Interface variants of an antibody Fv against D-ribose pyranase

The starting design was an antibody Fv that sat across loops and adjoining strands of D-ribose pyranase from Lactobacillus johnsonii. All structures and binding outcomes described here were computed rather than measured.

Target sequence: MKKTGVMNSNISRVIADMGHMDWLGVGDAGTPVPAETEKIDLSVRPGLPSFIDVLEEVLKELEVQKMYIAEEIKTENPKQLEAIKRTVPNVEIEFIPHSELKKDLKSSKAFIRTGEETPYSNVILESGVVF

Starting design: VH: EVQLVESGGGLVQPGGSLRLSCAASGFTFSDYDMNWVRQAPGKGLEWVGQIYSKRNGGTTHYAESVKGRFTISRDDSKNSLYLQMNSLKTEDTAVYYCARTDSGKGYSLGYWGQGTTVTVSS VL: DIVMTQTPLSLSVTPGQPASISCKSSQSLDAPRGRYALNWVLQKPGQSPQRLIYEASKRDSGVPDRFSGSGSGTDFTLKISRVEAEDVGVYYCMQYSRGYTFGQGTKLEIK

Folding the sequences together gives this model.
């Protein structure tokens, strides 16, 4: 068993191939994934794995310089927004309409689908400088 | 206006050590990732390494050619960037520049110092 | 590592004539929202490098509009529409997608 890093080989592969400013999506069970975007489907059943648990694992390997989050989360899921801020402190957040976030997923290297059921539980993570 | 001034270059024997400094002014130094870039005589530019701002984690990254021998550090209270060079080789002979990463302009190296010359020879 | 290859390595141009410098990367430098992890710098004789172009096509402050950058993927170009005497020096492309890697440089001279 690894002592550190992400156990999921598909997540680790994607992160290793990311360059500076590349995108990785992590989100809820209901967000549609564009056909051209690799989907890493971790969902087992409703609520499992949670969005935050998966986000925490991704941050073990990915340096993040910026996040994109749907504006709608502010009113429709403020508890999740606060959980994201605690999980990824000191990272710039750009809020965009959910419709734009869904379009932007086309440009992500992958989308990690969780079992999360609460609304607007999606983030696009932008990689910081990679060495 | 942004200014970067390198110092500490000189003549050193192979296997020796040298510490370079870069004094910054005209901007909030603690907010910026900083870089060392070198240029061997008659040659092109080679990135040496980077140190992140404290806000971005404060980590250091190095070119493979210098990893394990060079150490980048910063002192935000003195607006200063440092390059500790150990186990110097003749191929380390170069002009050394400090450069600021400009995240607002595509993470380019927008401001460069005048350089300081390091000569490694017997 | 991403290898950056510039052509030509040397260029002699009559004043007032155009110049074109090619930069090829071993990997794509595309990033989301139409960004490119590629810059151009100029080192004039006896001077430190200075930024010319960032994100492949955006001119830095004070750079004349006769300089233009273009390209995507692995192929990028710097063009000077009318070369002037002050344009002499060595032009470098630089990638920042994985670490920082410079091209070999293109020396621009006046005929």
């Amino acid at each position: 068993m690894k002592k550190t890093g992400v156990m999921n080989s598909n997540i680790s592969r994607v992160i290793a191939d990311m360059g500076h400013m590349d995108w990785l999506g992590v989100g809820d069970a209901g967000t549609p994934v564009p056909a051209e975007t690799e989907k890493i489907d971790l969902s087992v059943r409703p609520g499992l794995p949670s969005f935050i648990d998966v986000l925490e694992e991704v941050l073990k390997e990915l340096e993040v310089q910026k996040m994109y989050i749907a504006e709608e989360i502010k009113t429709e899921n403020p508890k999740q927004l606060e959980a994201i801020k605690r999980t990824v402190p000191n990272v710039e957040i750009e809020f965009i309409p959910h419709s734009e976030l869904k379009k932007d997923l086309k440009s992500s290297k992958a989308f990690i689908r969780t079992g999360e059921e609460t609304p607007y539980s999606n983030v696009i993570l932008e990689s910081g400088v990679v060495f | 206006e942004v200014q970067l001034v390198e110092s500490g270059g000189g003549l050193v024997q192979p296997g020796g050590s040298l510490r370079l400094s870069c004094a910054a002014s005209g901007f909030t130094f603690s907010d910026y990732d900083m870089n060392w870039v070198r240029q061997a005589p008659g040659k092109g530019l080679e990135w040496v390494g980077q140190i992140y701002s404290k806000r971005n984690g404060g980590t250091t990254h190095y070119a493979e050619s210098v990893k394990g021998r060079f150490t980048i550090s910063r002192d935000d209270s003195k607006n200063s960037l440092y390059l500790q060079m150990n186990s110097l080789k003749t191929e380390d002979t170069a002009v050394y520049y400090c450069a600021r990463t400009d995240s607002g302009k595509g993470y380019s190296l927008g401001y460069w110092g005048q350089g300081t010359t390091v000569t490694v020879s017997s | 590592d991403i290898v950056m290859t510039q052509t030509p390595l040397s260029l002699s141009v009559t004043p007032g004539q155009p110049a074109s410098i090619s930069c090829k990367s071993s990997q794509s430098l595309d990033a989301p929202r139409g960004r490119y992890a590629l810059n151009w710098v100029l080192q004039k004789p006896g001077q430190s490098p200075q930024r010319l172009i960032y994100e492949a096509s955006k001119r830095d402050s004070g750079v004349p509009d006769r300089f233009s950058g273009s390209g995507s993927g692995t192929d990028f170009t710097l063009k000077i529409s009318r070369v002037e005497a002050e344009d002499v020096g060595v032009y470098y492309c630089m990638q920042y997608s994985r670490g920082y890697t410079f091209g070999q440089g293109t020396k621009l001279e006046i005929k």

Binder residues carry the prefix HC (heavy chain) or LC (light chain), unprefixed residues belong to the target, and numbering is sequential along each chain. CDR-L3 lay between the target's His20 loop and its C-terminal tail, with backbone hydrogen bonds from LC Tyr96 and LC Ser97 to His20 and from LC Gly99 to Val130. The terminal Phe131 rested among HC Trp47, HC Gln50, HC Tyr52, HC His61 and LC Tyr100, while CDR-L1 covered Met21 and Trp23. Each trial was compared with the best design so far, termed the working design.

In the first trial, the variant with HC p.Asp33Asn, LC p.Ser97Asp and LC p.Gly99Glu was predicted to bind far less strongly. LC Asp97 placed a negative charge near Asp22, and LC Glu99 traded the backbone bond to Val130 for contact with Phe131, which lost HC Gln50 and HC Tyr52 as neighbours. Repulsion or a disturbed tail could have been responsible; HC position 33 made no steady contact in either form.

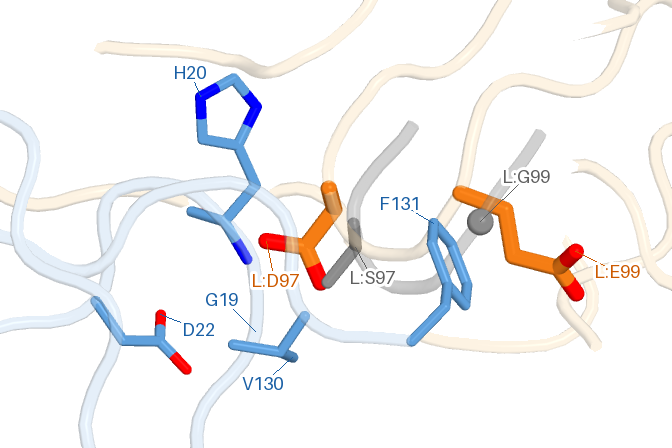
LC p.Ser97Asp and LC p.Gly99Glu near Asp22, Val130 and Phe131, with old side chains gray, new ones orange and target residues blue. Here and below, any dashes link polar atoms that lie close in one sampled model; the text goes by what most predictions agree on, which may be fewer bonds.

The combination of LC p.Ala37Arg, LC p.Asp60Ala and LC p.Ser97Asn was predicted to underperform the working design. Where alanine had grazed Met21, LC Arg37 bonded to the His20 backbone and formed a salt bridge with Asp22. LC Asn97 kept its backbone bond, and LC position 60 remained outside the interface. Lost packing between the heavy chain and Phe131 and Gln65 may have outweighed the gains.

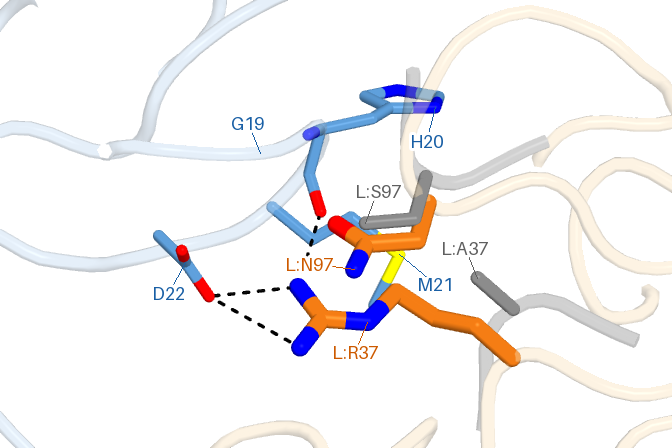
LC p.Ser97Asn and LC p.Ala37Arg beside His20, Met21 and Asp22.

With LC p.Ser97Tyr and LC p.Arg98Lys, computed affinity increased, and both mutations were carried forward. LC Tyr97 kept the His20 backbone bond, lay against Gly19, His20 and Asp22, and hydrogen-bonded to Asp22. LC Lys98 bonded to the backbone of Asp17, whereas arginine had reached Ala16 and Met18. A ring bearing a hydrogen-bond donor plausibly suited this loop and its neighbouring acid, although the mutations were not separated.

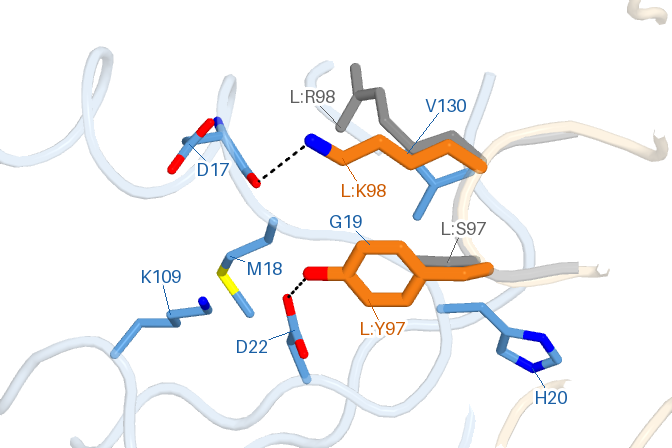
LC p.Ser97Tyr and LC p.Arg98Lys beside Asp17, Gly19, His20 and Asp22.

The variant with HC p.Asn56Tyr, LC p.Tyr97Asp and LC p.Gly99Glu was expected to bind much less strongly. It could not be placed reliably, leaving its contacts unknown. HC Asn56 had only brushed Glu63, whereas the replaced light-chain residues had held the His20 loop and Val130.

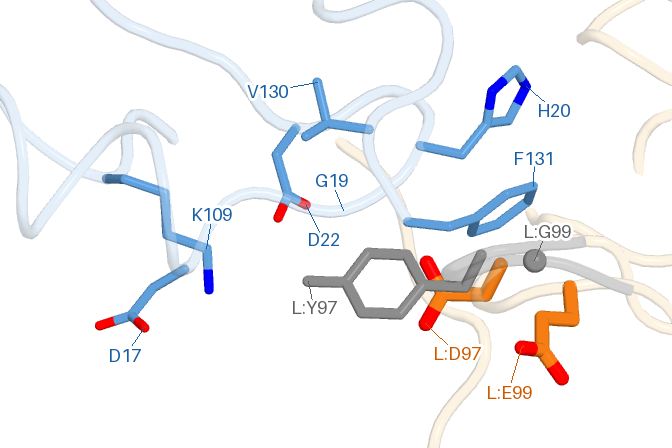
LC p.Tyr97Asp and LC p.Gly99Glu, shown with His20, Asp22 and Val130.

The set HC p.Tyr107Ser, LC p.Tyr97Asn and LC p.Lys98Met fell far below the working design in predicted binding. No dependable pose emerged to explain this. The mutations removed the HC ring that had met His20 and Gln65, the LC ring on the His20 loop, and the amine bonded to Asp17.

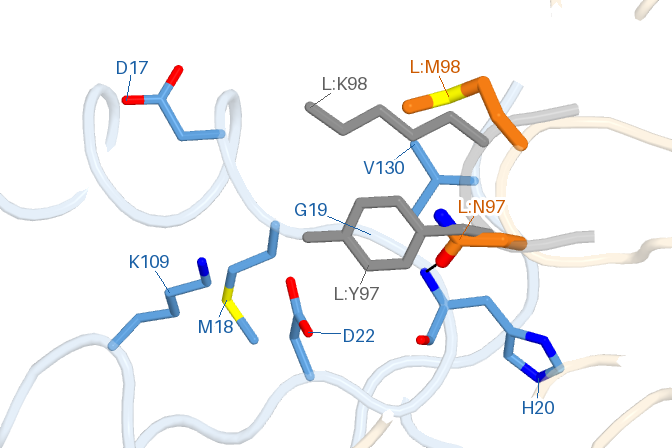
LC p.Tyr97Asn and LC p.Lys98Met, shown with Asp17, His20 and Asp22.

With LC p.Tyr97His and LC p.Gly99Asn, modelled affinity decreased sharply. Histidine reproduced the tyrosine's contacts, but LC Asn99 lost the Val130 bond and met Phe131, which parted from HC Trp47 and HC Gln50. LC Tyr96 also lost its His20 bond. This suggested, without proving, that a side chain at LC position 99 crowded the tail.

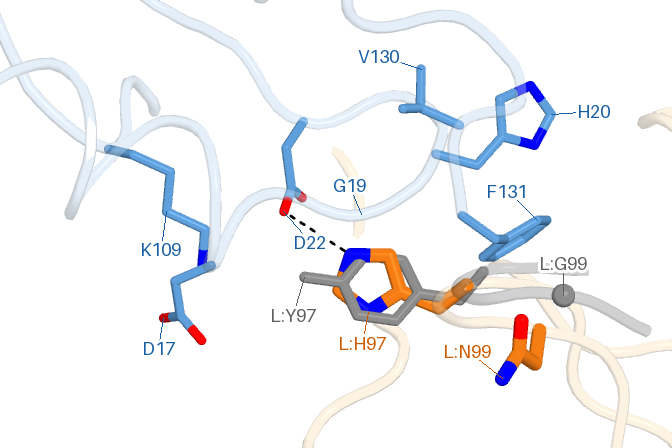
LC p.Tyr97His and LC p.Gly99Asn near His20, Asp22, Val130 and Phe131.

The LC p.Arg33Glu variant was predicted to bind about as strongly as the working design and was not retained. In CDR-L1, arginine had lain against Trp23 and Tyr68 and formed salt bridges with Glu94 and Asp104. Glutamate kept the Trp23 contact and hydrogen-bonded to Tyr68, while approaching the like-charged Glu126. The salt bridges therefore appeared replaceable.

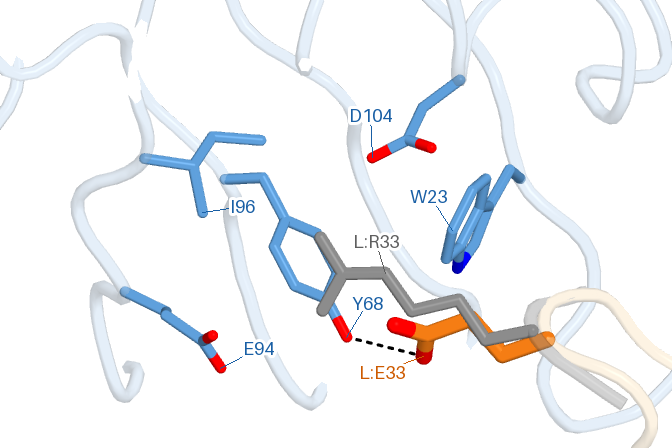
LC p.Arg33Glu among Trp23, Tyr68, Glu94 and Asp104.

Together, HC p.Tyr52Ile, HC p.Asn56His and LC p.Pro32Met were predicted to underperform by a wide margin. HC Tyr52 had bonded to the Val129 backbone and touched Phe131, and LC Pro32 had fitted against Trp23 and Ser107. The variant's placement was too uncertain to show what became of these contacts.

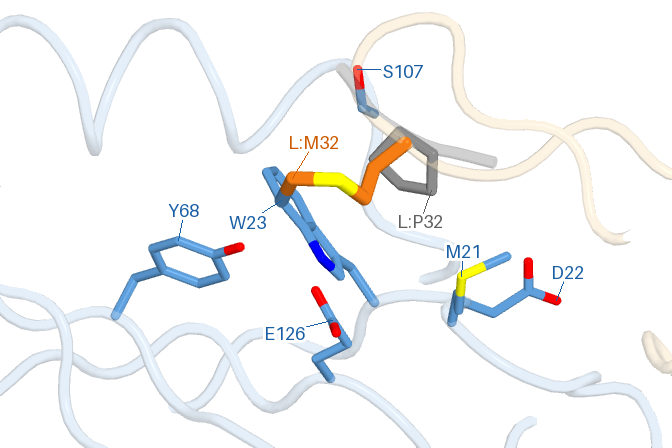
LC p.Pro32Met, shown with Met21, Trp23 and Ser107.

With LC p.Arg33His and LC p.Gly99Ile, computed affinity dropped steeply. LC His33 stayed on Trp23, with a hydrogen bond to Asp104 in place of the salt bridges. LC Ile99 touched Phe131 but lacked the Val130 bond, and LC Lys98 released Asp17. Since glutamate had been tolerated at LC position 33, loss of the glycine seemed the likelier cause.

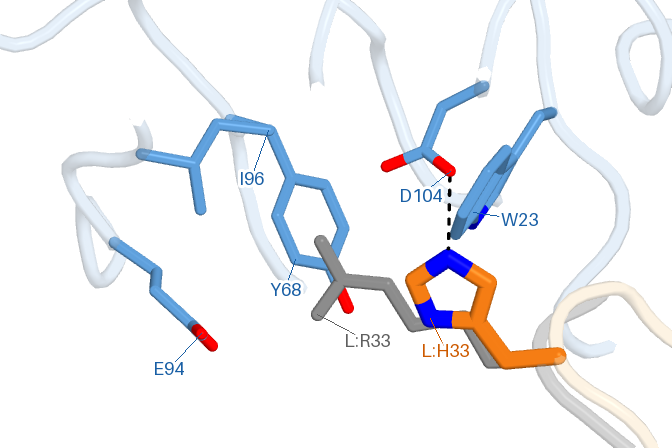
LC p.Arg33His among Trp23, Tyr68, Glu94 and Asp104.

The variant with HC p.Asn56Glu, LC p.Ala31Trp and LC p.Arg33Leu was predicted to bind far more weakly. The small LC Ala31 had rested on Met21, where tryptophan may not have fitted, but without a trustworthy pose the cause remained unresolved.

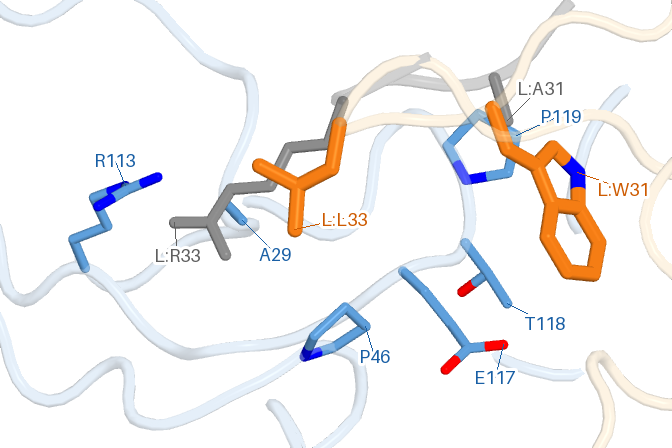
LC p.Arg33Leu and LC p.Ala31Trp, with the old binder laid onto the new pose near Arg113, Glu117 and Pro119.

The pair LC p.Tyr97Asn and LC p.Gly99Leu stood far behind the working design in modelled binding. LC Asn97 still bonded to the His20 backbone but no longer engaged Asp22. LC Leu99 exchanged the Val130 bond for contact with Phe131, which again left HC Trp47 and HC Gln50. Either change could have contributed.

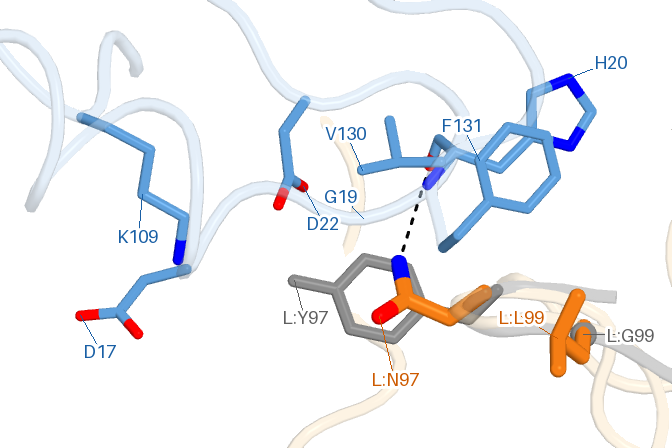
LC p.Tyr97Asn and LC p.Gly99Leu near His20, Asp22, Val130 and Phe131.

With LC p.Arg33Trp alone, predicted affinity decreased greatly. The indole lay against Trp23, Tyr68 and Asp104 and hydrogen-bonded to the last. Elsewhere, however, LC Gly99 lost Val130, and HC Gln50 and LC Tyr100 lost Phe131. Accommodating the bulky ring may have shifted the binder at the expense of its hold on the tail.

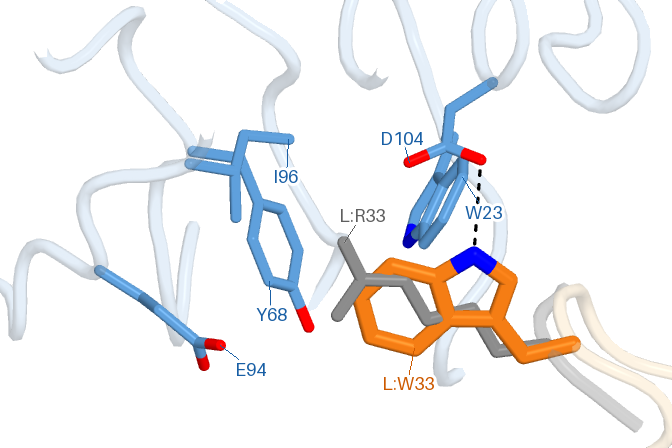
LC p.Arg33Trp among Trp23, Tyr68 and Asp104.

The LC p.Pro32Asn variant was expected to bind much more weakly. Asparagine retained Trp23 and bonded to the Met21 backbone, but gave up Ser107. Nearby, LC Arg33 lost Tyr68 and Glu94, and LC Arg35 lost Met21. The rigid proline had probably shaped CDR-L1 so that its neighbours met the target.

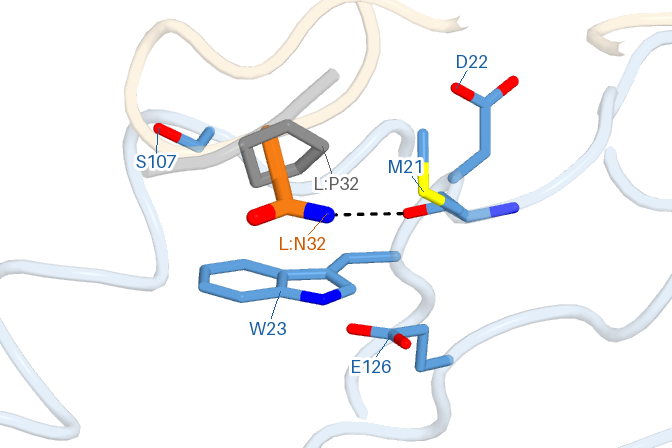
LC p.Pro32Asn beside Met21, Trp23 and Ser107.

The set LC p.Asp30Ala, LC p.Tyr96Asn and LC p.Tyr100Phe was predicted to outperform the working design and was carried forward. LC Ala30 removed a negative charge in marginal contact with Asp22. LC Asn96 kept the backbone bond to His20 while shedding the ring's packing against His20 and Met21, and LC Phe100 reached Val129 as well as Phe131. Less repulsion and a more hydrophobic seat for the tail were both plausible, but no mutation could be credited individually.

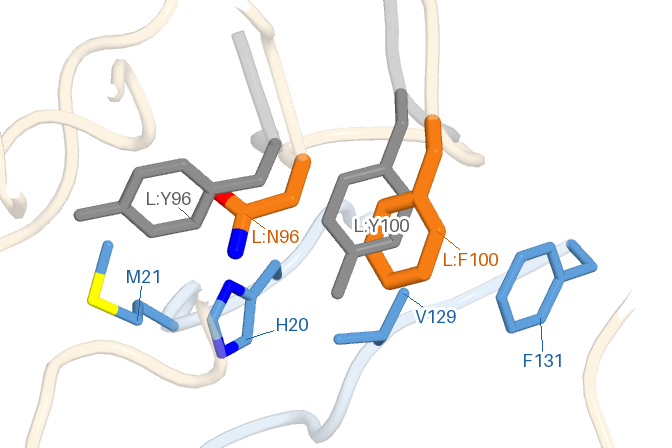
LC p.Tyr96Asn and LC p.Tyr100Phe near His20, Met21, Val129 and Phe131.

With HC p.Tyr52Arg, computed affinity increased, and the mutation joined the working design. This CDR-H2 arginine preserved the tyrosine's bond to the Val129 backbone and its contact with Phe131, and added a salt bridge with Glu63. The gain probably came from reaching that acid without releasing the tail.

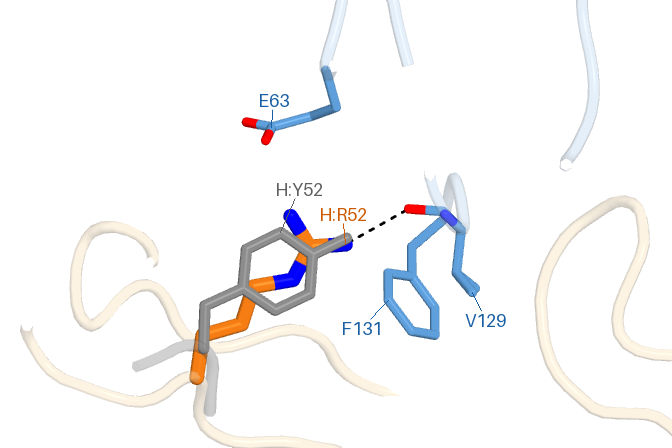
HC p.Tyr52Arg beside Glu63, Val129 and Phe131.

The LC p.Lys98Val variant was predicted to bind about as strongly and was not adopted. Valine kept the Val130 contact but lost Gly19 and both the hydrogen bond and salt bridge to Asp17. Those interactions may have contributed little, or been offset by a new bond from LC Tyr97 to the Gly19 backbone and packing of HC Arg52 against Glu63.

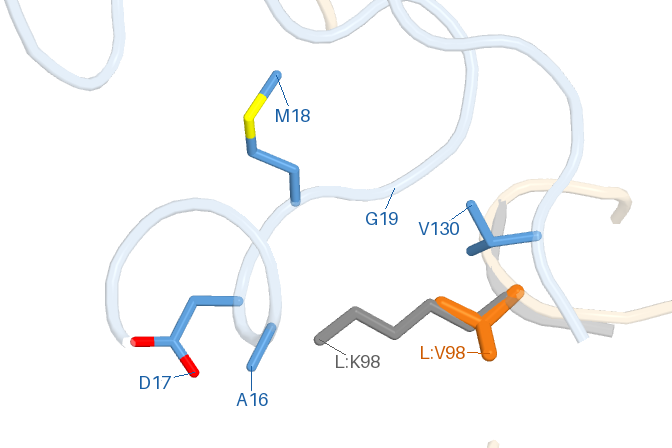
LC p.Lys98Val near Asp17, Gly19 and Val130.

The best design overall combined HC p.Tyr52Arg with the LC mutations p.Asp30Ala, p.Tyr96Asn, p.Ser97Tyr, p.Arg98Lys and p.Tyr100Phe. Its interface was modelled with confidence, and its predicted binding far exceeded that of the starting design.

Final design: VH: EVQLVESGGGLVQPGGSLRLSCAASGFTFSDYDMNWVRQAPGKGLEWVGQIRSKRNGGTTHYAESVKGRFTISRDDSKNSLYLQMNSLKTEDTAVYYCARTDSGKGYSLGYWGQGTTVTVSS VL: DIVMTQTPLSLSVTPGQPASISCKSSQSLAAPRGRYALNWVLQKPGQSPQRLIYEASKRDSGVPDRFSGSGSGTDFTLKISRVEAEDVGVYYCMQNYKGFTFGQGTKLEIK

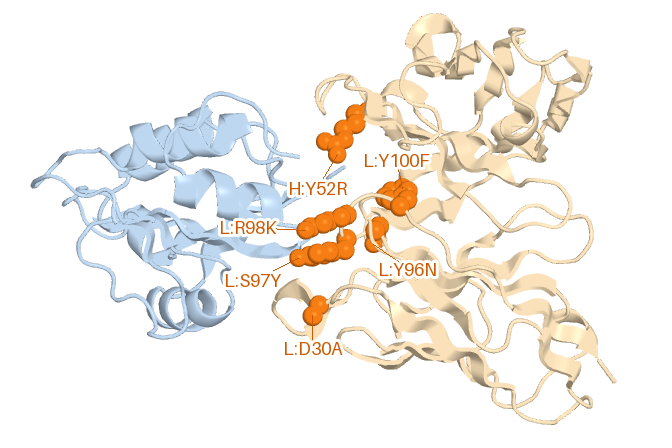
The final complex, with the target pale blue, the binder pale orange and side chains differing from the start as orange spheres.

The predictions favored a binder that held both the His20 loop and the C-terminal tail through the CDR-L3 backbone. They preferred glycine at LC position 99, an aromatic hydrogen-bond donor facing Asp22 at LC position 97, and arginine at HC position 52 to link the tail with Glu63. Phe131 was best accommodated in a largely aromatic pocket that included HC Trp47, HC Gln50, HC His61 and LC Phe100, and Trp23 by a rigid proline at LC position 32. Positive charge appeared optional at LC positions 33 and 98. The predictions disfavored tryptophan at LC position 33 and, although these were seen only in combinations, aspartate at LC position 97 and every side chain tried in place of LC Gly99.